# Editing a minibinder against a hotdog fold thioesterase

The surface this binder covers, on a hotdog fold thioesterase from Arcobacter, combines a glutamate-rich helix, nearby aromatic and aliphatic side chains, and loops near both ends of the chain.

Target sequence: MEIWKKKFTLEEINESSKNTATENLEIVITKLTENSLEGQMPVNEKTCQPKGILHGGASALMIETLGSFAGYLAAPINDGIVGIEINANHIAGVKKGNYVRGVATPLHIGKTTHVWEVKIYENDTNKLCCAGRITLAVIKEQI

Starting binder, 92 residues: SDDSPEKQRKKRRLLRRIKRAYPNASQETKDAAEAILLGEDATEEDVRTLRLAILQGFLGFRGLKKFAKYTSNPTIKENLEEAVKAFDPDDQ

Computed backbone of the complex, before any changes:
């Protein structure tokens, strides 16, 4: 059974990120399954820390981004979301020149709150590099 | 357009409410909203722009329903009504 309440194509989702931090870090949403949302982010000069490995803050922004898109799509059609807490555990470095793949899955989709888990892997090896969560508040959309 | 003065006032009021609620909406969103409500040359791309505005936080679903209610362009109205049905199939 599909958890998504709002119907948007991947093209629409990615186009909505133009002129945002998501675009600046080159995060792209690549897949929706019945119960998960996936994205990719390159490890490059925009997303690296000085030693040439993925910046922990870029990983945290990826968690925020993937969890927020997933939460918005899963929320009722008249509701939006806003982030209230994010955490990240950085487990392994990823060298410049590689890609990471993030997968958002729901831990809780409630009437007033969501909790989404986001795991980030080095794309080619599937090595877990970061694991985190975002807690979202469900709010009523205005006009 | 053969809209009554009252309907024209409602369209302009809706545009002002959206611009006030979403002052940082992109110019593309503002232009699409105006074309749909006030223009005679609105296109399917304008409808797509409004759908993107929902993802961007510049419009809610209730706003999309009001655009469908107030547009005078029958092709655009049909497109908007289909978009509304995709989100809320129980519309009566």
């Amino acid at each position: 059974m599909e958890i998504w309440k709002k119907k948007f194509t991947l093209e629409e989702i990615n186009e909505s990120s133009k002129n945002t931090a998501t675009e600046n870090l080159e995060i792209v949403i690549t897949k929706l399954t019945e119960n998960s949302l996936e994205g990719q982010m390159p490890v490059n000069e925009k997303t690296c820390q000085p030693k040439g490995i993925l910046h922990g803050g870029a990983s945290a922004l990826m968690i925020e981004t993937l969890g927020s898109f997933a939460g918005y799509l899963a929320a009722p059609i008249n509701d939006g979301i806003v982030g209230i807490e994010i955490n990240a555990n950085h487990i392994a470095g990823v060298k410049k020149g590689n890609y990471v793949r993030g997968v958002a899955t729901p831990l809780h989709i409630g009437k007033t709150t969501h909790v989404w888990e986001v795991k980030i892997y080095e794309n080619d090896t599937n090595k877990l590099c970061c694991a985190g969560r975002i807690t979202l508040a469900v709010i009523k959309e205005q006009i | 357009s053969d809209d009554s003065p009252e309907k024209q006032r409602k369209k302009r009021r809706l545009l002002r409410r959206i611009k006030r609620a979403y002052p940082n909406a992109s110019q593309e969103t503002k232009d699409a909203a105006e074309a749909i409500l006030l223009g005679e040359d609105a296109t399917e791309e304008d409808v797509r722009t409004l759908r993107l505005a929902i993802l961007q936080g510049f419009l809610g679903f209730r706003g999309l329903k009001k655009f469908a209610k107030y547009t005078s362009n029958p092709t655009i109205k049909e497109n908007l009504e289909e978009a509304v049905k995709a989100f809320d199939p129980d519309d009566q």

Nothing here is measured in a laboratory: all structures and outcomes come from computer prediction. Each candidate is made by editing the best design so far and is compared with it. Residues belong to the binder unless marked as the target's.

## Candidate 1: L52Y and F87Y

Problem: Leu52 in helix 3 lies against target Glu12 and Glu15, while Phe87 in helix 5 touches target Lys6, Phe8 and Ile77. What happens with tyrosine at both?

Solution: Predicted affinity is far lower, and the pair is dropped. The complex is too uncertain to assign new contacts or blame either edit.

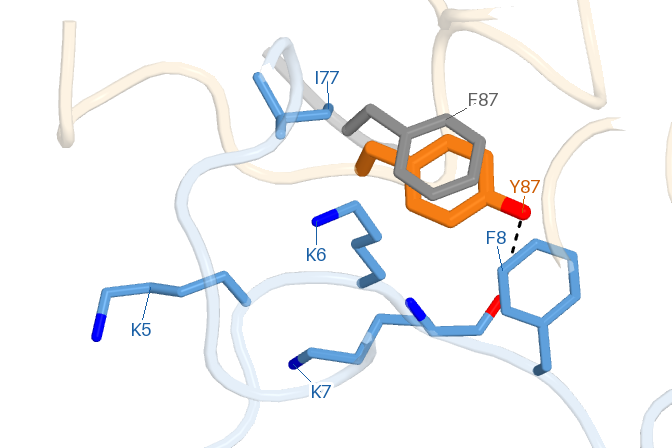
F87Y near target Lys6, Phe8 and Ile77, with the old side chain gray, the new one orange and target residues blue. These views use one predicted model apiece and draw its polar contacts as dashes; only those that persist from model to model count as bonds in the text.

## Candidate 2: L55F and R62K

Problem: Leu55 in helix 3 nestles among target Phe8, Glu12, Ile13, Ser16 and Tyr72. Arg62 in helix 4 hydrogen-bonds to the backbone of target Glu141. How do phenylalanine and lysine compare?

Solution: The pair is predicted to be severely damaging and is discarded. No reliable binding arrangement emerges. A ring may overfill the enclosed leucine site, but the shorter lysine could also contribute.

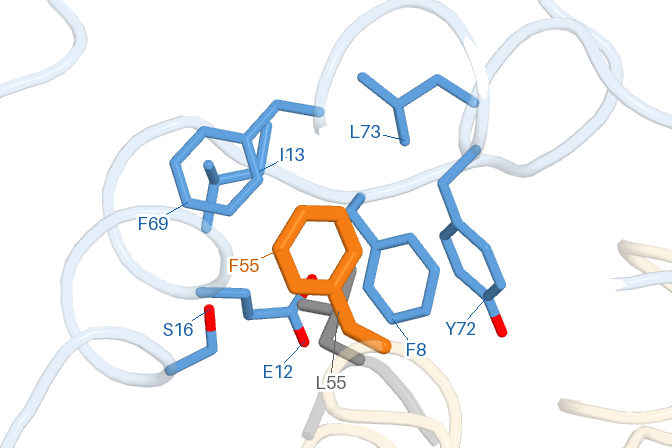
L55F among target Phe8, Glu12, Ile13, Ser16 and Tyr72.

## Candidate 3: R48Y and Q56K

Problem: In helix 3, Arg48 forms a salt bridge with target Glu15, and Gln56 touches target Ser16. What follows when one loses a positive charge and the other gains one?

Solution: The predicted effect is positive, and both edits carry forward. Tyr48 rests on target Glu12 and Lys56 still meets target Ser16, though Ile54 loses its packing against target Tyr72. The ring may usefully cover the glutamate's nonpolar stem, but neither edit can claim the gain alone.

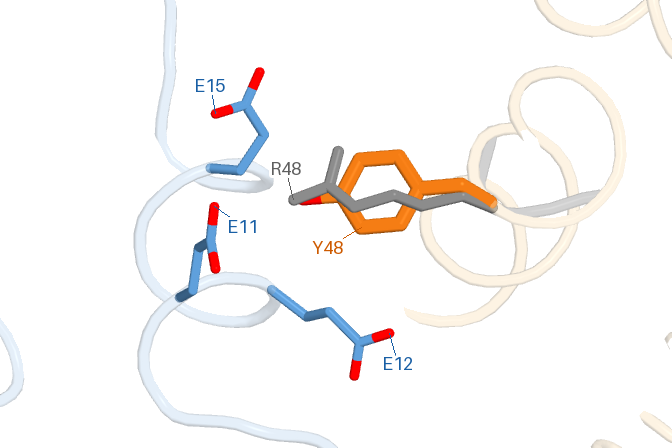
R48Y beside target Glu11, Glu12 and Glu15.

## Candidate 4: I18L and F61I

Problem: Ile18 in helix 1 only grazes target Ile143, and Phe61 in helix 4 leans on target Ile77. How do leucine and isoleucine fare?

Solution: Predicted affinity is lower, so neither stays. Leu18 remains marginal. Ile61 keeps target Ile77, adds target Lys6 and makes a backbone hydrogen bond to target Glu141. Ile54 regains its packing on target Tyr72, while Lys66 leaves target Ile143. These contacts do not readily explain the decline.

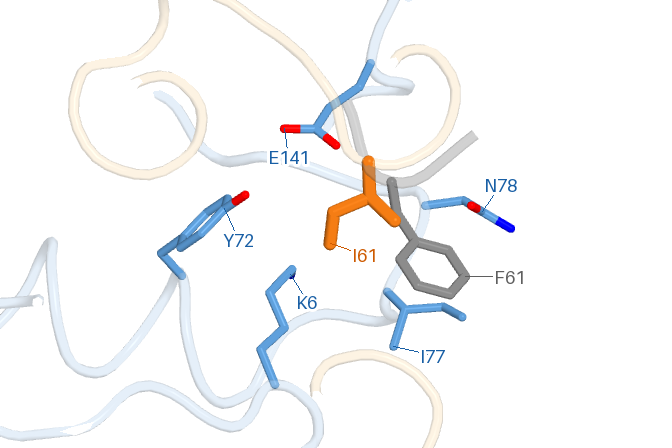
F61I with target Lys6, Ile77 and Glu141.

## Candidate 5: R17K and F61L

Problem: Arg17 in helix 1 brushes target Ile143, and Phe61 contacts target Ile77. What do lysine and leucine do here?

Solution: The predicted effect is strongly negative, and the pair is set aside. Lys17 packs against target Ile143, Leu61 retains target Ile77, and Arg62 gains a backbone hydrogen bond to target Asn78. However, Tyr22 loses its hydrogen bond to target Ile143 and Lys66 its packing there, suggesting a looser hold on the target's tail.

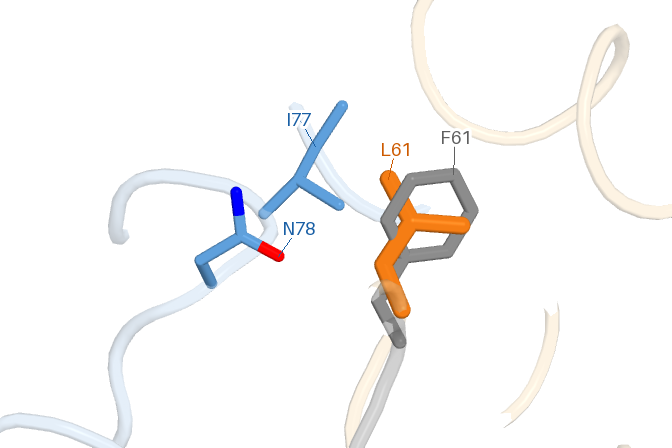
F61L beside target Ile77 and Asn78.

## Candidate 6: K56Q and F87T

Problem: Lys56 touches target Ser16, and Phe87 spans target Lys6, Phe8 and Ile77. What comes of restoring glutamine and replacing the ring with threonine?

Solution: This is predicted to be highly advantageous, and it becomes the best design so far. Gln56 keeps the serine contact. Thr87 touches target Phe8 and forms a backbone-to-backbone hydrogen bond with target Lys7. Tyr48 gains a hydrogen bond to target Glu15, and Ile54 packs against target Tyr72 again. A smaller residue 87 may let the backbones approach, although the two edits' contributions are not separated.

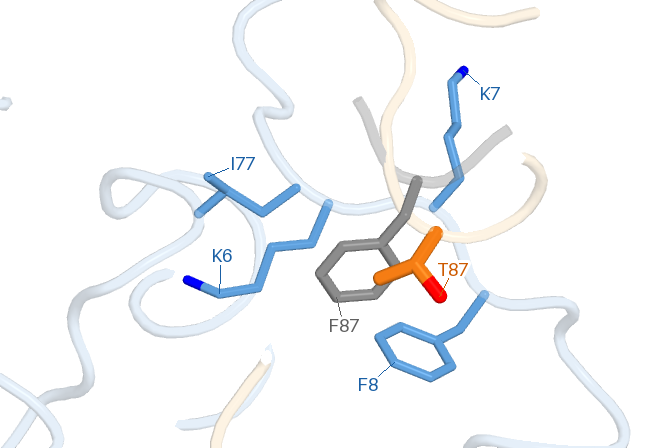
F87T with target Lys6, Lys7, Phe8 and Ile77.

## Candidate 7: L52Y and A86H

Problem: Leu52 covers target Glu12 and Glu15, while Ala86 in helix 5 skims target Lys7. What is the effect of enlarging both?

Solution: Predicted affinity falls sharply, and both edits are dropped. Tyr52 still meets the glutamates, and His86 only grazes target Lys7 and Thr9. Tyr48 loses its packing on both glutamates and its hydrogen bond, perhaps displaced by the new ring one helical turn away.

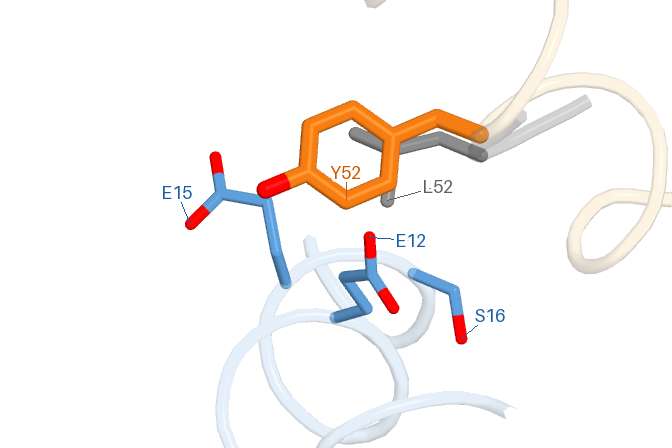
L52Y facing target Glu12, Glu15 and Ser16.

## Candidate 8: L52F

Problem: Leu52 sits against target Glu12 and Glu15. How does phenylalanine alone compare?

Solution: It is predicted to be damaging, so leucine stays. Phe52 keeps both contacts and adds target Ser16, but Tyr48 stops packing on the glutamates and Ile54 on target Tyr72. As with tyrosine, a ring here seems to cost its neighbors their contacts.

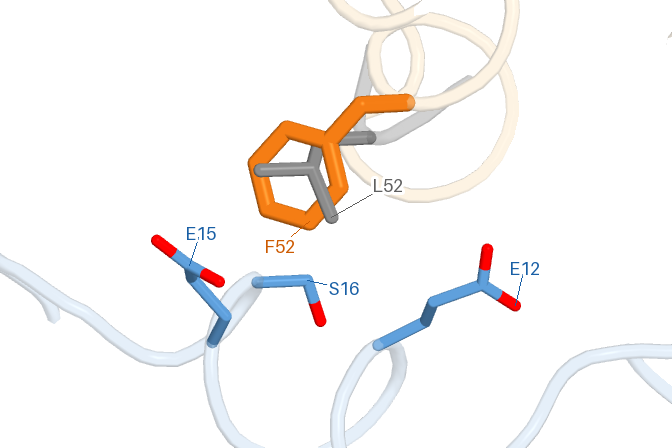
L52F facing target Glu12, Glu15 and Ser16.

## Candidate 9: T87Y

Problem: Thr87 touches target Phe8 and bonds to the backbone of target Lys7. What does tyrosine do in its place?

Solution: The predicted effect is strongly negative, and threonine remains. Tyr87 retains the packing but lacks the backbone bond, as Phe87 did. Tyr22 and Tyr48 also lose their hydrogen bonds to target Ile143 and Glu15, respectively. This single edit supports the idea that bulk here holds the backbones apart.

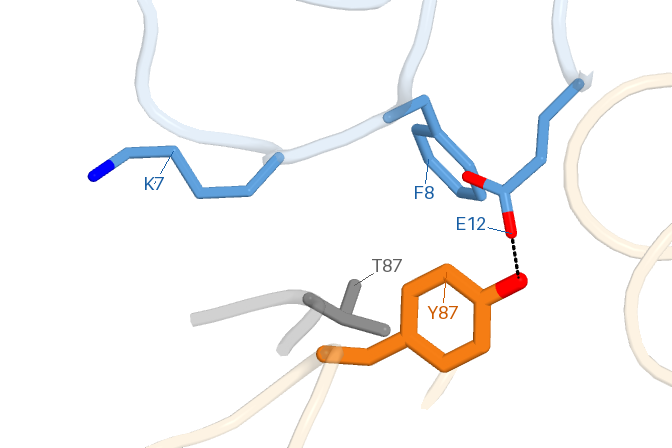
T87Y near target Lys7, Phe8 and Glu12.

## Candidate 10: Y48E

Problem: Tyr48 lies across target Glu12 and Glu15 and hydrogen-bonds to the latter. How does glutamate fare?

Solution: Predicted affinity is lower, and tyrosine is kept. Glu48 finds no lasting partner on the target. It gives up the ring's packing and is probably repelled by the acidic helix.

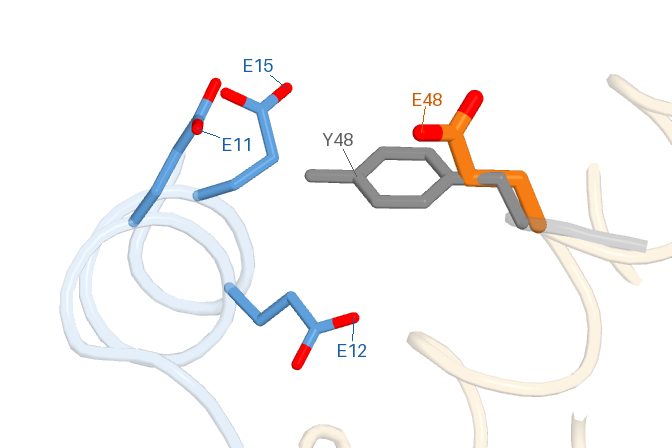
Y48E beside target Glu11, Glu12 and Glu15.

## Candidate 11: A21V and A86S

Problem: Ala21, in a loop, contacts target Gln142, and Ala86 just reaches target Lys7. What do valine and serine change?

Solution: The pair is predicted to be tolerated, with no clear gain, and is not adopted. Val21 shifts to target Ile143, which Arg17 also packs against, while Ser86 stays peripheral. Both positions seem to allow modest changes.

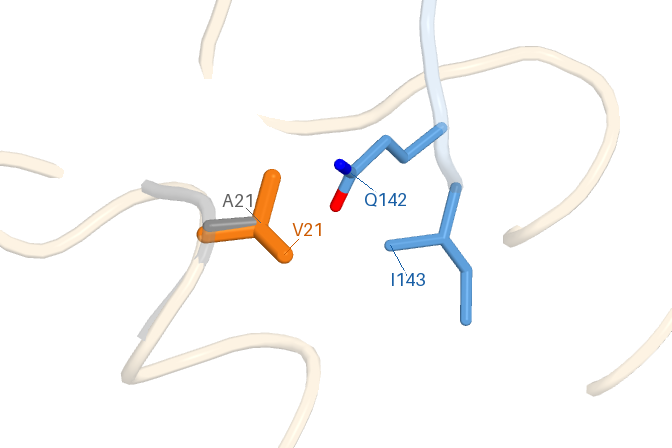
A21V near target Gln142 and Ile143.

## Candidate 12: I54M

Problem: Ile54 in helix 3 packs against target Phe8 and Tyr72, and its backbone hydrogen-bonds to that tyrosine. What happens with methionine?

Solution: Predicted affinity is higher, and Met54 carries forward. It keeps the Phe8 contact and the hydrogen bond on the target but no longer packs against target Tyr72. The contacts do not explain the gain; a flexible, unbranched chain may simply fit more comfortably.

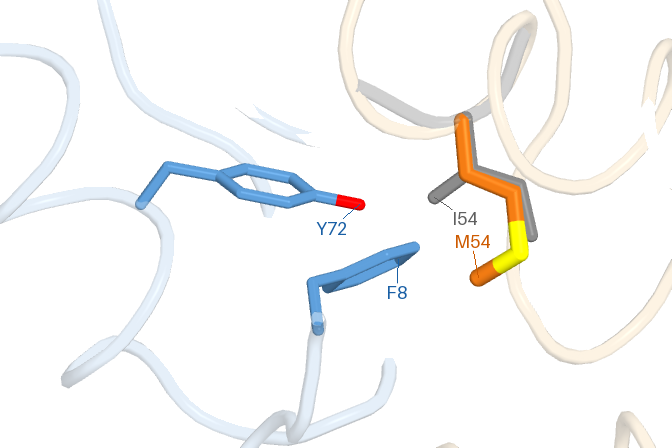
I54M with target Phe8 and Tyr72.

## Candidate 13: F61Y

Problem: Phe61 rests on target Ile77. Does adding a hydroxyl matter?

Solution: The predicted effect is neutral, so phenylalanine stays. Tyr61 makes the same contact, suggesting that the ring does the work and the hydroxyl adds little.

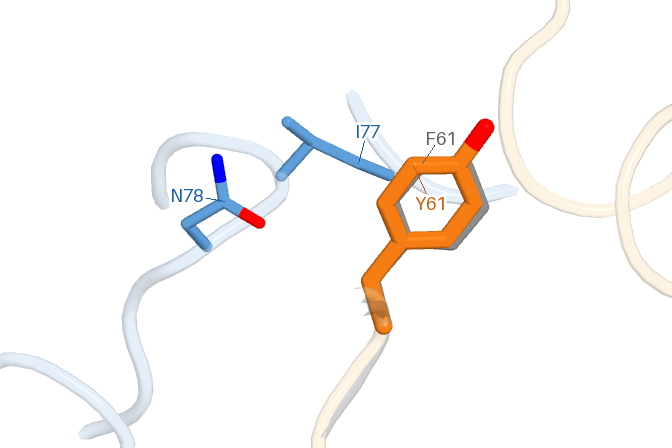
F61Y beside target Ile77 and Asn78.

## Candidate 14: M54E and G60I

Problem: Met54 touches target Phe8 and bonds to target Tyr72. Gly60, in a loop, shares a backbone hydrogen bond with target Ile143. How do glutamate and isoleucine perform?

Solution: They are predicted to be very damaging and are discarded. Glu54 preserves methionine's contacts, but Ile60 has no stable target contact. Despite some new packing elsewhere, Ala21 leaves target Gln142, Tyr22 loses its hydrogen bond to target Ile143, and Lys66 its packing there. The loop may need glycine's flexibility, though a charge beside target Phe8 could also hurt.

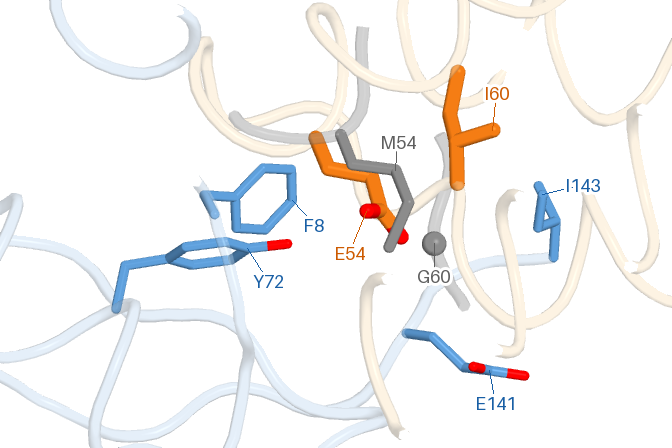
M54E and G60I with target Phe8, Tyr72, Glu141 and Ile143.

## Candidate 15: I18F

Problem: Ile18 makes only glancing contact with target Ile143. What does a ring change?

Solution: Predicted affinity is about the same, and isoleucine remains. Phe18 is equally peripheral. Ala21 gains a backbone hydrogen bond to target Gln142 while Lys66 leaves target Ile143, changes that may offset each other.

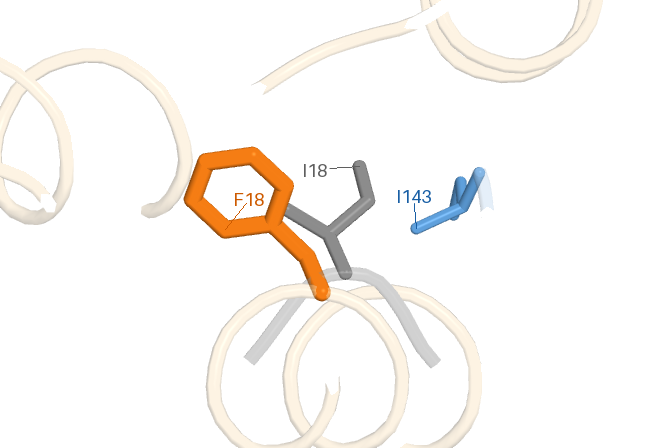
I18F near target Ile143.

## Candidate 16: A21V

Problem: Ala21 touches target Gln142. What does valine do on its own?

Solution: It is predicted to be tolerated but is not carried forward. Val21 moves to target Ile143, and Ile18 packs there too. This looks like an exchange of similarly useful contacts.

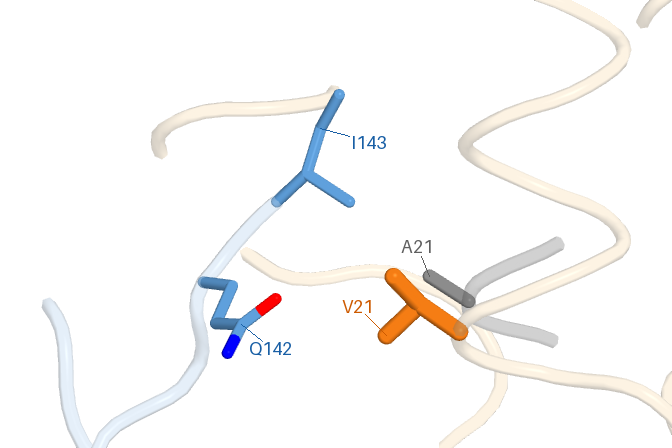
A21V alone, near target Gln142 and Ile143.

## Candidate 17: A21V and L52V

Problem: Ala21 meets target Gln142, and Leu52 meets target Glu12 and Glu15. What follows with valine at both?

Solution: Predicted affinity hardly changes, and the best design so far stands. Val21 touches target Gln142 and Ile143. Val52 keeps both glutamates and adds target Ser16, while Tyr48 loses its hydrogen bond to target Glu15. Position 52 apparently accepts a smaller aliphatic group more readily than a ring.

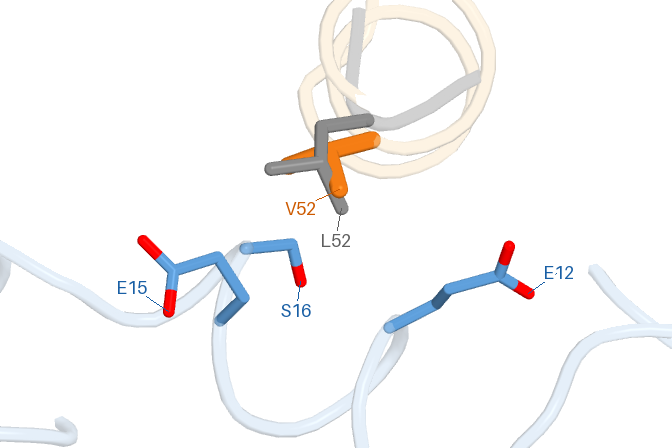
L52V facing target Glu12, Glu15 and Ser16.

## Candidate 18: T87D and P89W

Problem: Thr87 bonds to target Lys7 and touches target Phe8. Pro89, in the following loop, rests on target Lys7. How do aspartate and tryptophan compare?

Solution: Predicted affinity is much lower, and both are rejected. Asp87 merely grazes target Lys5 and Lys7, losing the backbone bond, while Trp89 reaches target Glu2, Trp4 and Lys5. Ala21, Tyr22 and Lys66 lose interactions with the target's tail. The binder appears to shift, and either edit could be responsible.

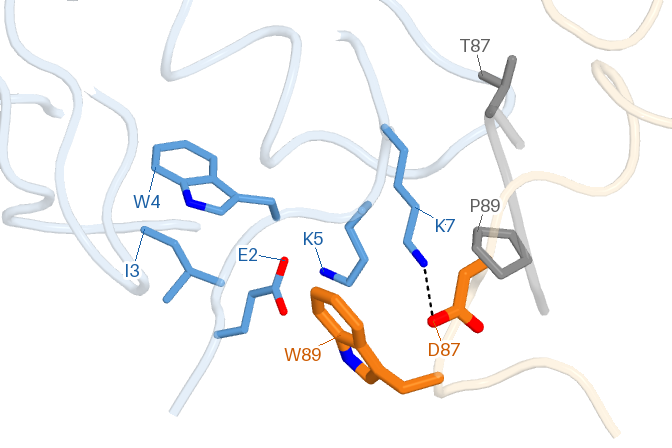
T87D and P89W, with the old binder laid onto the new pose, near target Glu2, Trp4, Lys5 and Lys7.

## The resulting design

Candidate 12 is the best overall, differing from the start by R48Y, I54M and F87T. Its predicted affinity is far higher, and its interface is modelled with confidence.

Final sequence: SDDSPEKQRKKRRLLRRIKRAYPNASQETKDAAEAILLGEDATEEDVYTLRLAMLQGFLGFRGLKKFAKYTSNPTIKENLEEAVKATDPDDQ

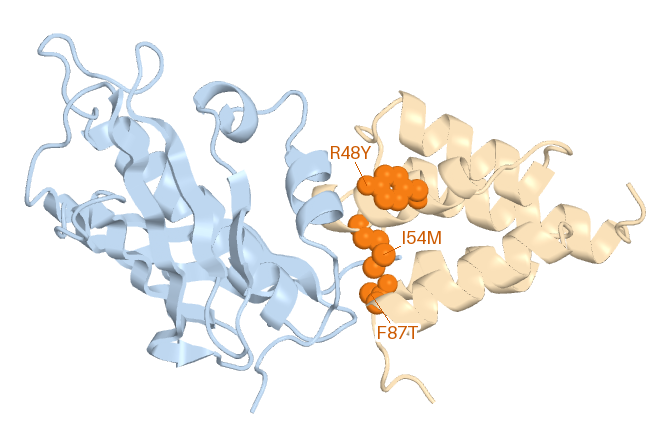
The final complex, target pale blue and binder pale orange, with side chains that differ from the start as orange spheres.

## What this target wants

The predictions favor a central helix with leucine at 55, methionine at 54 against target Phe8, and a compact aliphatic residue at 52. Tyr48 covers target Glu12 and Glu15, Gln56 meets target Ser16, and Arg51, never varied, forms a salt bridge with target Glu12.

On the flanks, they favor threonine at 87, whose backbone pairs with target Lys7, and a ring at 61 against target Ile77, though the aliphatic alternatives there appear only alongside other edits. Tyr22, Gly60, Arg62 and Lys66 hold the target's tail, and losing the Tyr22 hydrogen bond repeatedly accompanies large predicted declines. Positions 18 and 21 accept the alternative nonpolar residues tried singly.

The predictions argue against rings at 52 and 87 and a negative charge at 48. Evidence from paired edits also suggests caution about enlarging Leu55, replacing Gly60 or putting an acid at 54 or 87.